# Mutating a minibinder against a stage 0 sporulation protein A homolog

The starting design is a 65-residue minibinder that lays two helices against its target, the stage 0 sporulation protein A homolog from Eubacteriales. All structures and effects on binding come from a predictive model, and none is measured.

Target: MRGKLRMKVVIIDSYYLVRQGLKGLLSEDKDIEIAGEGSNIKEGLKLILEKRPDIAIVDLKLGQESGLEIVKEIKNNMIDCKLIILTTTSDYRDFRAAEQLGVEGYILKDALPEEIIYAIKIVNAGRKFYDANLMASAMRLDKRGLPSDDPVQNLTEREFEVLGALGNGYNNSEIANKLFITEYTVKKHIRQVLNKLNLYDRTQAAIYASNHGVVG

Starting binder: MKRIKDMTLKELRKLFNYGFWDFVIEFAADNADLTEEDQKDLVKAQNLVLRVIDRYKERQEKAKQ

Predicted structure:
């Protein structure tokens, strides 16, 4: 135990730019060592078995395959490696499947960088870290077997936070500062909110948030 | 906001790497048509910026002697 100061992390994501960006994100934390990277299920499984990392960060979409196959193999074979899904997908059914397989973390890529790093450290300490909105949606599904028909359930945690901030009257700069993201990213989240809620402009999103009691 | 000259090397590298990650997730979220070559060039640019940051802070530290 003494003398092990860095946790070993591997990254499994089909997109080279994402793997290198994540390495950069994690590189300034002295407690994290990137032990390797892979781009598909076969490479990921081989990497985990060979490097014996403390944590594997696994994208849900690995090309046309699912990162859940790595989770199944690791859990079925009782391999001592904690698993964190890091993905762009906000589908609560994917979260539910991952949770039922026993993943220790489930995080969206647009989470705050600090949250991603915190989740890695919490999971390494033996706890679980799940996106709060996806967890709430999964709990509602468990009670009824089906999701709510409210389209707001399809928003990512970030999109939901942006919607709430719009309802409170924050401008893009204020949202960006509050969420520790760029104004460009705020604009993109607004666009996704408009698309997912079938709204045509920012004003409609703000009115929607206010009328539906969404507070950010 | 802390001025760049008052940031440590670690703080300045962190500032850039956080911004770069935000940039990266925009491409990943759109499933952008970046070729493998495009992606490699963006990573090279990332490394060049970090190298400039390192040299800048090294020069700043030597000037304090």
């Amino acid at each position: 135990m003494r003398g092990k100061l860095r946790m070993k992390v591997v990254i499994i994501d089909s997109y080279y730019l994402v793997r290198q960006g994540l390495k950069g994100l994690l590189s300034e934390d002295k407690d994290i060592e990137i032990a390797g990277e892979g781009s598909n299920i076969k490479e990921g499984l081989k990497l985990i078995l060979e490097k014996r990392p403390d944590i594997a960060i696994v994208d849900l979409k690995l090309g046309q395959e699912s990162g859940l196959e790595i989770v199944k193999e690791i859990k079925n074979n009782m391999i001592d490696c904690k698993l964190i899904i890091l993905t762009t997908t906000s589908d609560y059914r994917d979260f539910r499947a991952a949770e039922q397989l026993g993943v220790e973390g489930y995080i969206l890529k647009d989470a705050l960088p600090e949250e991603i790093i915190y989740a890695i450290k919490i999971v390494n300490a033996g706890r679980k870290f799940y996106d709060a909105n996806l967890m709430a949606s999964a709990m509602r599904l468990d009670k009824r077997g089906l999701p709510s028909d409210d389209p707001v359930q399809n928003l990512t945690e970030r999109e939901f936070e942006v919607l709430g901030a719009l309802g409170n009257g924050y401008n893009n700069s204020e949202i960006a500062n509050k969420l520790f993201i760029t104004e460009y990213t705020v604009k993109k989240h607004i666009r996704q909110v408009l698309n997912k809620l079938n709204l045509y402009d920012r004003t409609q999103a703000a009115i929607y948030a206010s009328n539906h009691g969404v507070v950010g | 906001m802390k001025r760049i000259k008052d940031m440590t090397l670690k703080e300045l590298r962190k500032l850039f790497n956080y911004g770069f990650w935000d940039f990266v997730i925009e491409f990943a979220a759109d499933n952008a048509d970046l070729t493998e070559e495009d992606q490699k060039d963006l990573v090279k640019a990332q490394n060049l910026v970090l190298r400039v940051i390192d040299r800048y802070k090294e020069r700043q530290e030597k000037a304090k002697q």

Binder helix 1 supplies most of the interface. Its W21 sits among target V18, G21, L22, L25, L86 and I116 and hydrogen bonds to the backbone of target K109. Binder R13 and N17 engage target E28, while helix 2 covers target Y15, Y16, L17 and Q20.

Each trial mutates the baseline, the best design so far. Residues belong to the binder unless labelled as the target's.

Trial 1. V24Q, I25F and A29I alter helix 1, where V24 touches target L17 and V18, I25 meets target K109 and D110, and A29 grazes target T88 and K188. The model suggests that they leave affinity lower than before. F25 keeps its partners, but Q24 loses target V18 and I29 finds no steady contact. A polar amide may suit this hydrophobic patch poorly.

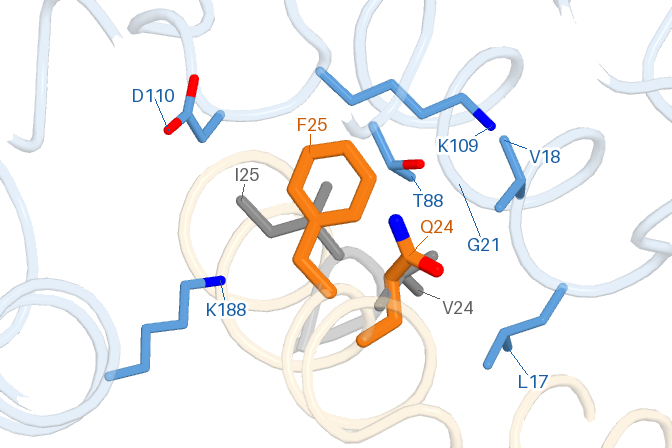
I25F and V24Q near target L17, V18, K109 and D110, with old side chains gray, new ones orange and target residues blue. Here and below, any dashes link polar atoms that lie close in one sampled model; a bond that most other predictions lack is treated as absent in the text.

Trial 2. R13K, Y18L and D22Y change the salt bridge partner of target E28, a ring against target L25, P113 and E114, and an aspartate brushing target T182. In predicted binding, this is a large step backward. The model cannot place the variant reliably, so contacts offer no explanation.

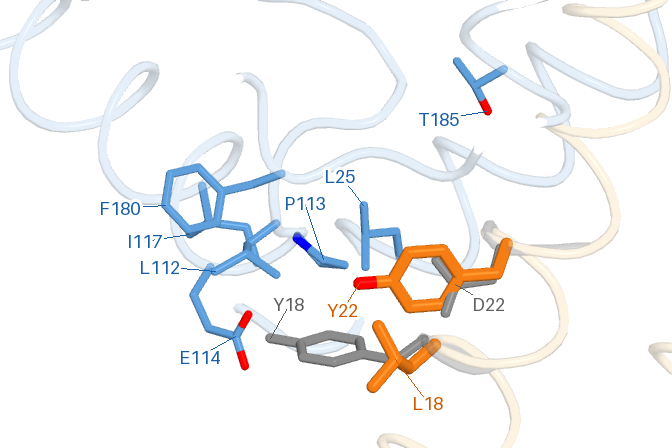
Y18L and D22Y near target L25, P113 and E114.

Trial 3. The mutations are A29T, D30W and Q46L. D30 forms a salt bridge with target K188, A29 grazes target T88, and Q46 skims target Q20 and G24. Computed affinity roughly matches the baseline. T29 now rests on target T88 and W30 on target R191, perhaps offsetting the lost charge pair.

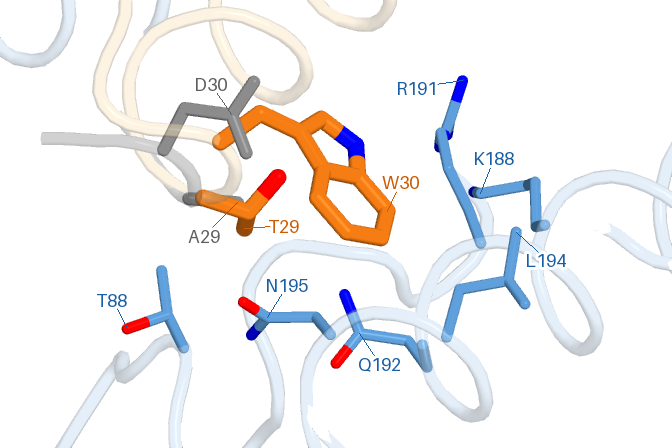
D30W and A29T near target T88, K188 and R191.

Trial 4. E26A and Q39L replace two hydrogen-bonding residues: E26 bonds to target T185, and Q39 to the backbone of target Y16 and L17. Swapped into the baseline, they severely impair predicted binding. No dependable pose emerges. Neither new side chain can hydrogen bond, which may remove an anchor.

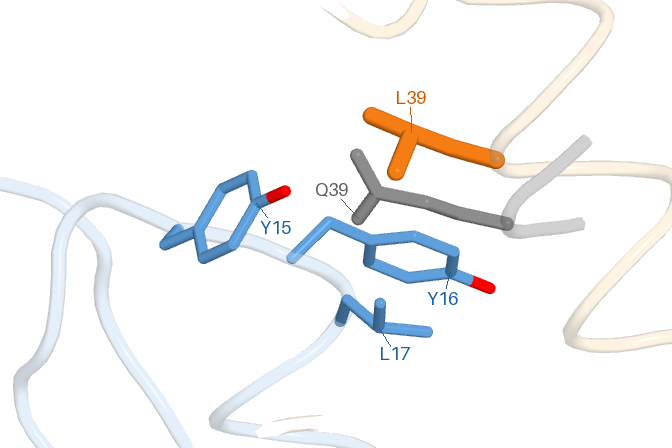
Q39L near target Y15, Y16 and L17.

Trial 5. N17H, Y18R and W21L change an amide bonded to target G24 and E28, the ring on target L25, P113 and E114, and the central tryptophan. The model suggests that affinity ends up far lower. The binder shifts, and although H17 keeps both hydrogen bonds, R18 retains only target P113 and L21 loses target L25, L86, K109 and I116. Removing both large rings probably leaves this surface underfilled.

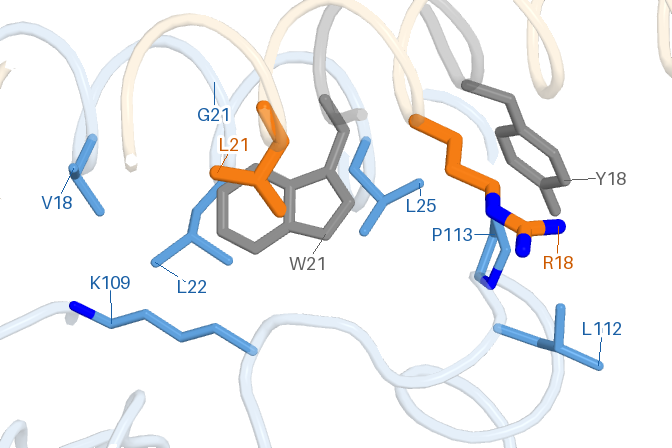
W21L and Y18R near target V18, G21, L22 and P113.

Trial 6. Y18L, E26N and A28V act where Y18 touches target L25, P113 and E114, E26 meets target Y184 and T185, and A28 lies on target Y15. For modelled binding, they are a step backward. V28 keeps its partner, while L18 loses target E114 and N26 has no lasting contact. Either loss could contribute.

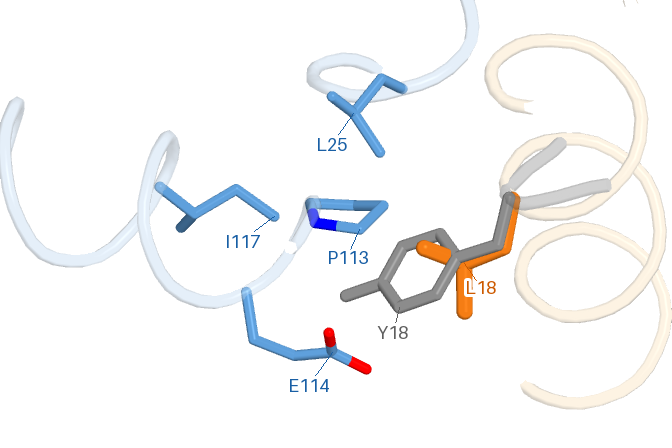
Y18L near target L25, P113 and E114.

Trial 7. K10T and K40F replace one lysine just reaching target E28 and another lying against target Y16. Predicted affinity is about level with the baseline. Both new residues keep those contacts, suggesting that neither charge is essential.

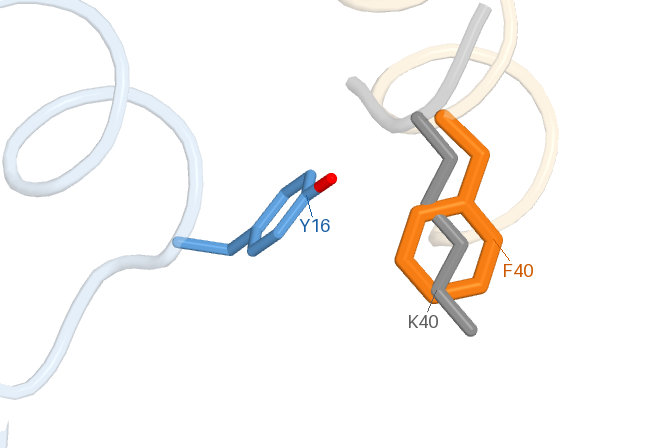
K40F beside target Y16.

Trial 8. K10Y, N17H and V43N change the lysine near target E28, the amide bonded to target G24 and E28, and a valine on target Y16 and Q20. Together they impair computed binding. Y10 settles on target E28 and N43 hydrogen bonds to target Y16, but H17 loses the backbone bond to target G24. That loss, or the cost of partly burying polar N43, may outweigh the additions.

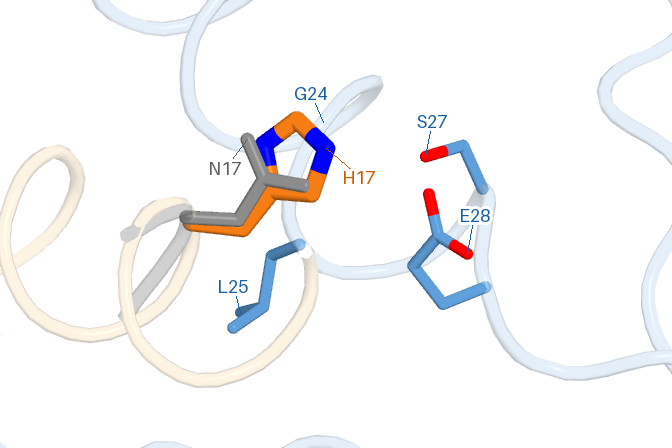
N17H near target G24 and E28.

Trial 9. W21Y and A29L alter the ring in the central hydrophobic pocket and the alanine grazing target T88 and K188. The model suggests higher affinity than before, and this variant becomes the baseline. Y21 gives up target V18 and L86 but keeps the backbone bond to target K109, while L29 reaches target T88 and D110. Tyrosine plausibly preserves the anchor as leucine extends the packing, though their effects are not separated.

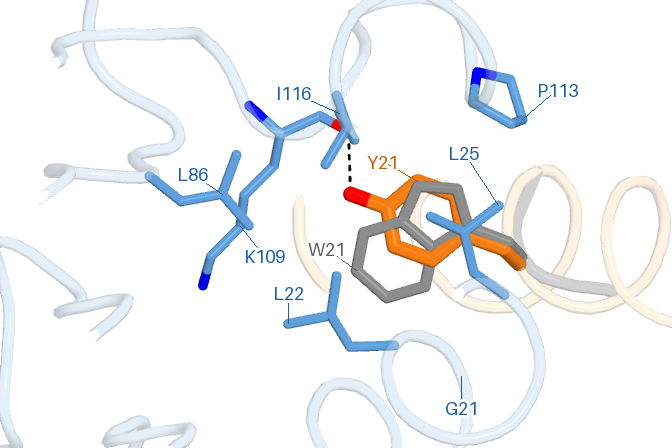
W21Y near target L22, L25, K109 and I116, with the old binder laid onto the new pose.

Trial 10. The mutations are N17Q, Y18A and Q46A. In this baseline, N17 bonds to the backbone of target G24, Y18 covers target L25, P113 and E114, and Q46 skims target Q20 and G24. In predicted binding they are an improvement, and all three carry forward. Q17 hydrogen bonds to target E28, A18 touches only target P113, and A46 makes no steady contact. Glutamine's extra reach may help, as may new packing of Q39 and K40 against target Y16.

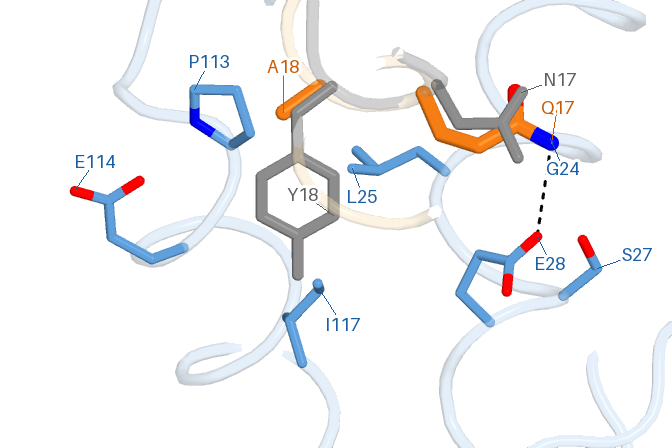
N17Q and Y18A near target G24, E28 and P113.

Trial 11. I25R, Q39I and V43L span both helices. I25 touches target V18, K109 and D110, Q39 bonds to the backbone of target L17, and V43 meets target Y16 and Q20. Expected affinity falls far below the baseline. With no trustworthy pose the cause is uncertain, but the Q39 amide is missing, as in trial 4.

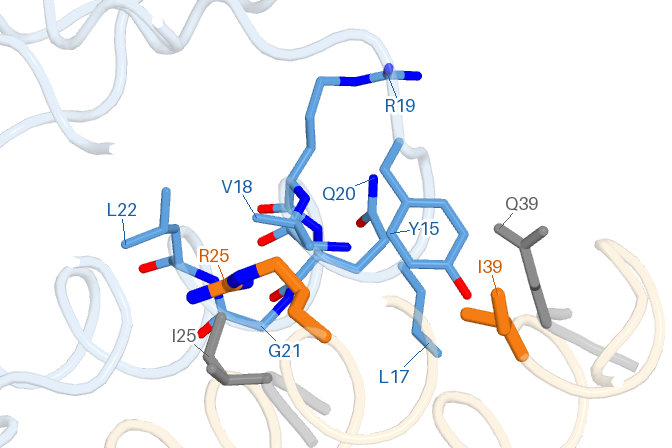
I25R and Q39I near target Y15, L17 and V18, with the variant laid onto the baseline pose.

Trial 12. V24A, A28V and E36L change a valine on target L17 and V18, an alanine on target Y15, and a glutamate without a steady partner. Placed in the baseline, they scarcely alter predicted binding. A24 loses target V18 while V28 picks it up, and L36 meets target Y16, so packing seems merely redistributed.

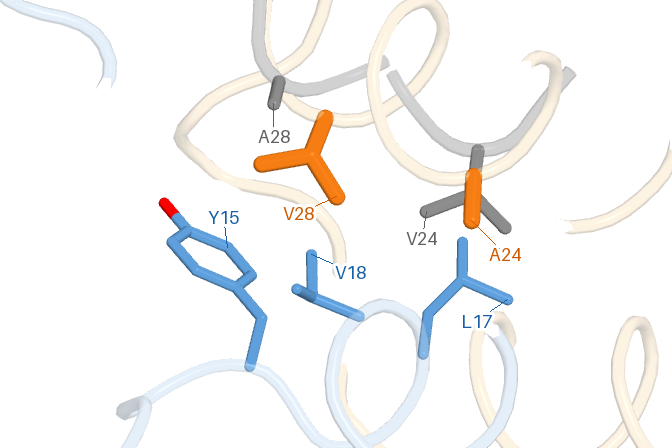
A28V and V24A near target Y15, L17 and V18, with the old binder laid onto the new pose.

Trial 13. L34W and V43F enlarge a loop residue brushing target Y15 and L17 and the valine on target Y16 and Q20. The model suggests that they leave affinity far lower. F43 keeps the same partners and W34 hardly reaches target Y15. Crowding is possible, but the contacts do not explain so large a drop.

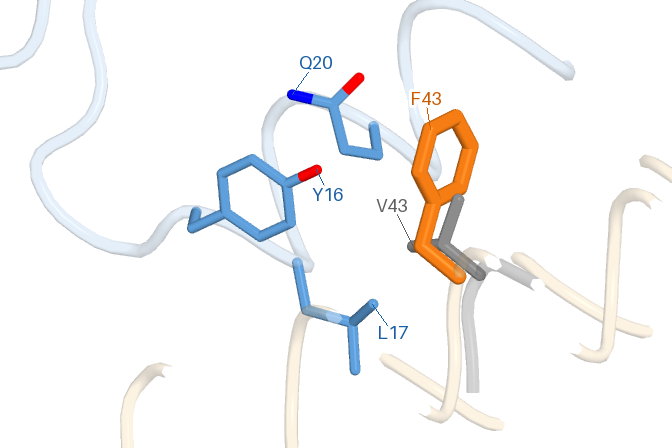
V43F near target Y16, L17 and Q20.

Trial 14. G19S, D22T and A28V alter a glycine with no steady contact, an aspartate now on target P113, and the alanine on target Y15. In computed binding this is a gain, and the variant becomes the baseline. S19 has no stable partner, T22 only grazes target P113, V28 stays on target Y15, and L29 regains target D110. The contacts explain little, though replacing glycine may steady the helix.

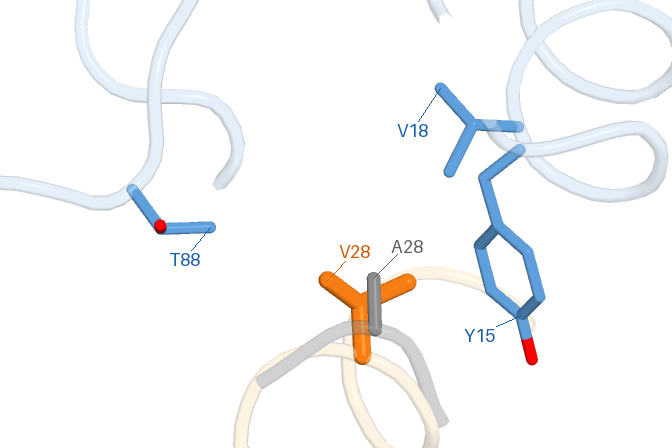
A28V near target Y15, V18 and T88.

Trial 15. I25Q and L34I change the isoleucine against target K109 and D110 and the loop leucine near target Y15 and L17. Predicted affinity decreases sharply. Q25 bonds to the backbone of target K109 and A111, while Y21 loses its bond to target K109 and L29 leaves target T88. The new amide may compete with the tyrosine anchor.

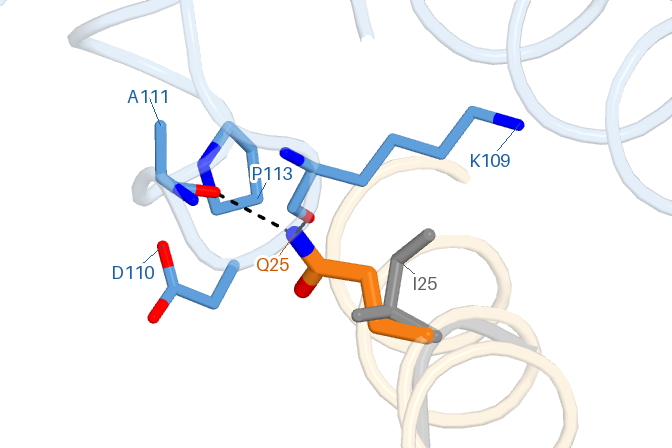
I25Q near target K109, D110 and A111, with the old binder laid onto the new pose.

Trial 16. I25V shortens the same isoleucine on target K109 and D110, and K64R replaces a lysine with no regular contact. Swapped in, they leave modelled binding essentially unchanged. V25 keeps both partners and R64 gains none, so a smaller branched hydrophobe appears sufficient at position 25.

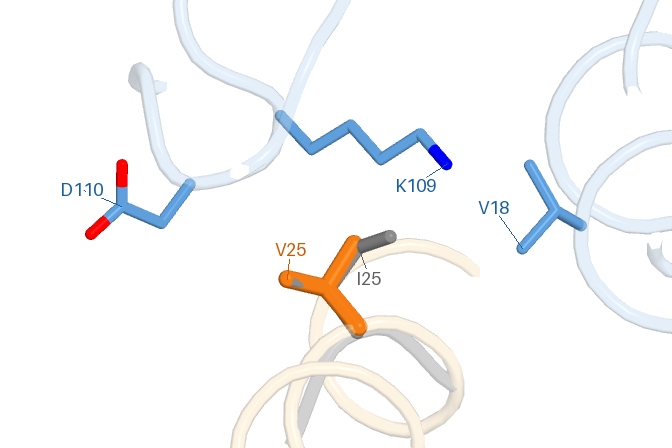
I25V near target V18, K109 and D110.

Trial 17. V24A, E36L and V49I change the valine on target L17 and V18 and two residues lacking steady contacts. The model suggests that affinity stays about where it was. A24 loses target V18, perhaps balanced by L36 reaching target Y16 and F20 reaching target L17.

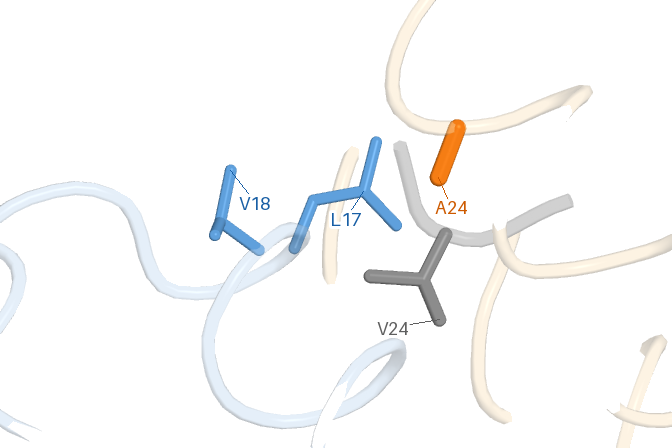
V24A near target L17 and V18.

Trial 18. R13M, Y21H and Q39Y replace the salt bridge partner of target E28 and the residues bonded to the backbone at target K109 and L17. In predicted binding, this is a long step backward. The variant has no reliable placement. Three likely anchors change at once, so none can be singled out.

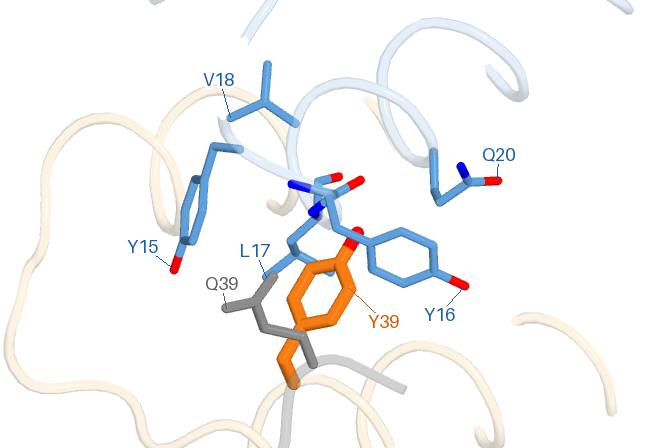
Q39Y near target Y15, Y16 and L17, with the variant laid onto the baseline pose.

The best design comes from trial 14 and carries N17Q, Y18A, G19S, W21Y, D22T, A28V, A29L and Q46A. Its interface is modelled with confidence, and it is predicted to bind far better than the start.

Final binder: MKRIKDMTLKELRKLFQASFYTFVIEFVLDNADLTEEDQKDLVKAANLVLRVIDRYKERQEKAKQ

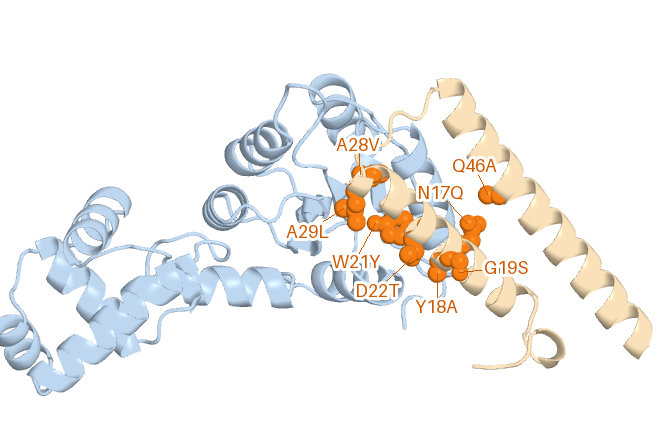
The final complex, with the target pale blue, the binder pale orange and side chains that differ from the start as orange spheres.

The predictions favor an aromatic hydrogen-bond donor at binder position 21, here tyrosine, that fits among target G21, L22, L25 and I116 and reaches the backbone of target K109. Around it they favor aliphatic side chains: a small one at 24, isoleucine or valine at 25, alanine or valine at 28, and leucine at 29. Position 18 can be as small as alanine. Arginine at 13 and glutamine at 17 suit target E28, while glutamine at 39 and valine at 43 suit the stretch from target Y15 to Q20.

Because mutations come in groups, the cautions are inferences. The predictions argue against replacing Q39, since every variant lacking it loses a reliable pose. They also disfavor leucine or histidine at 21, polar residues at 24 or 25, and larger or polar residues at 43.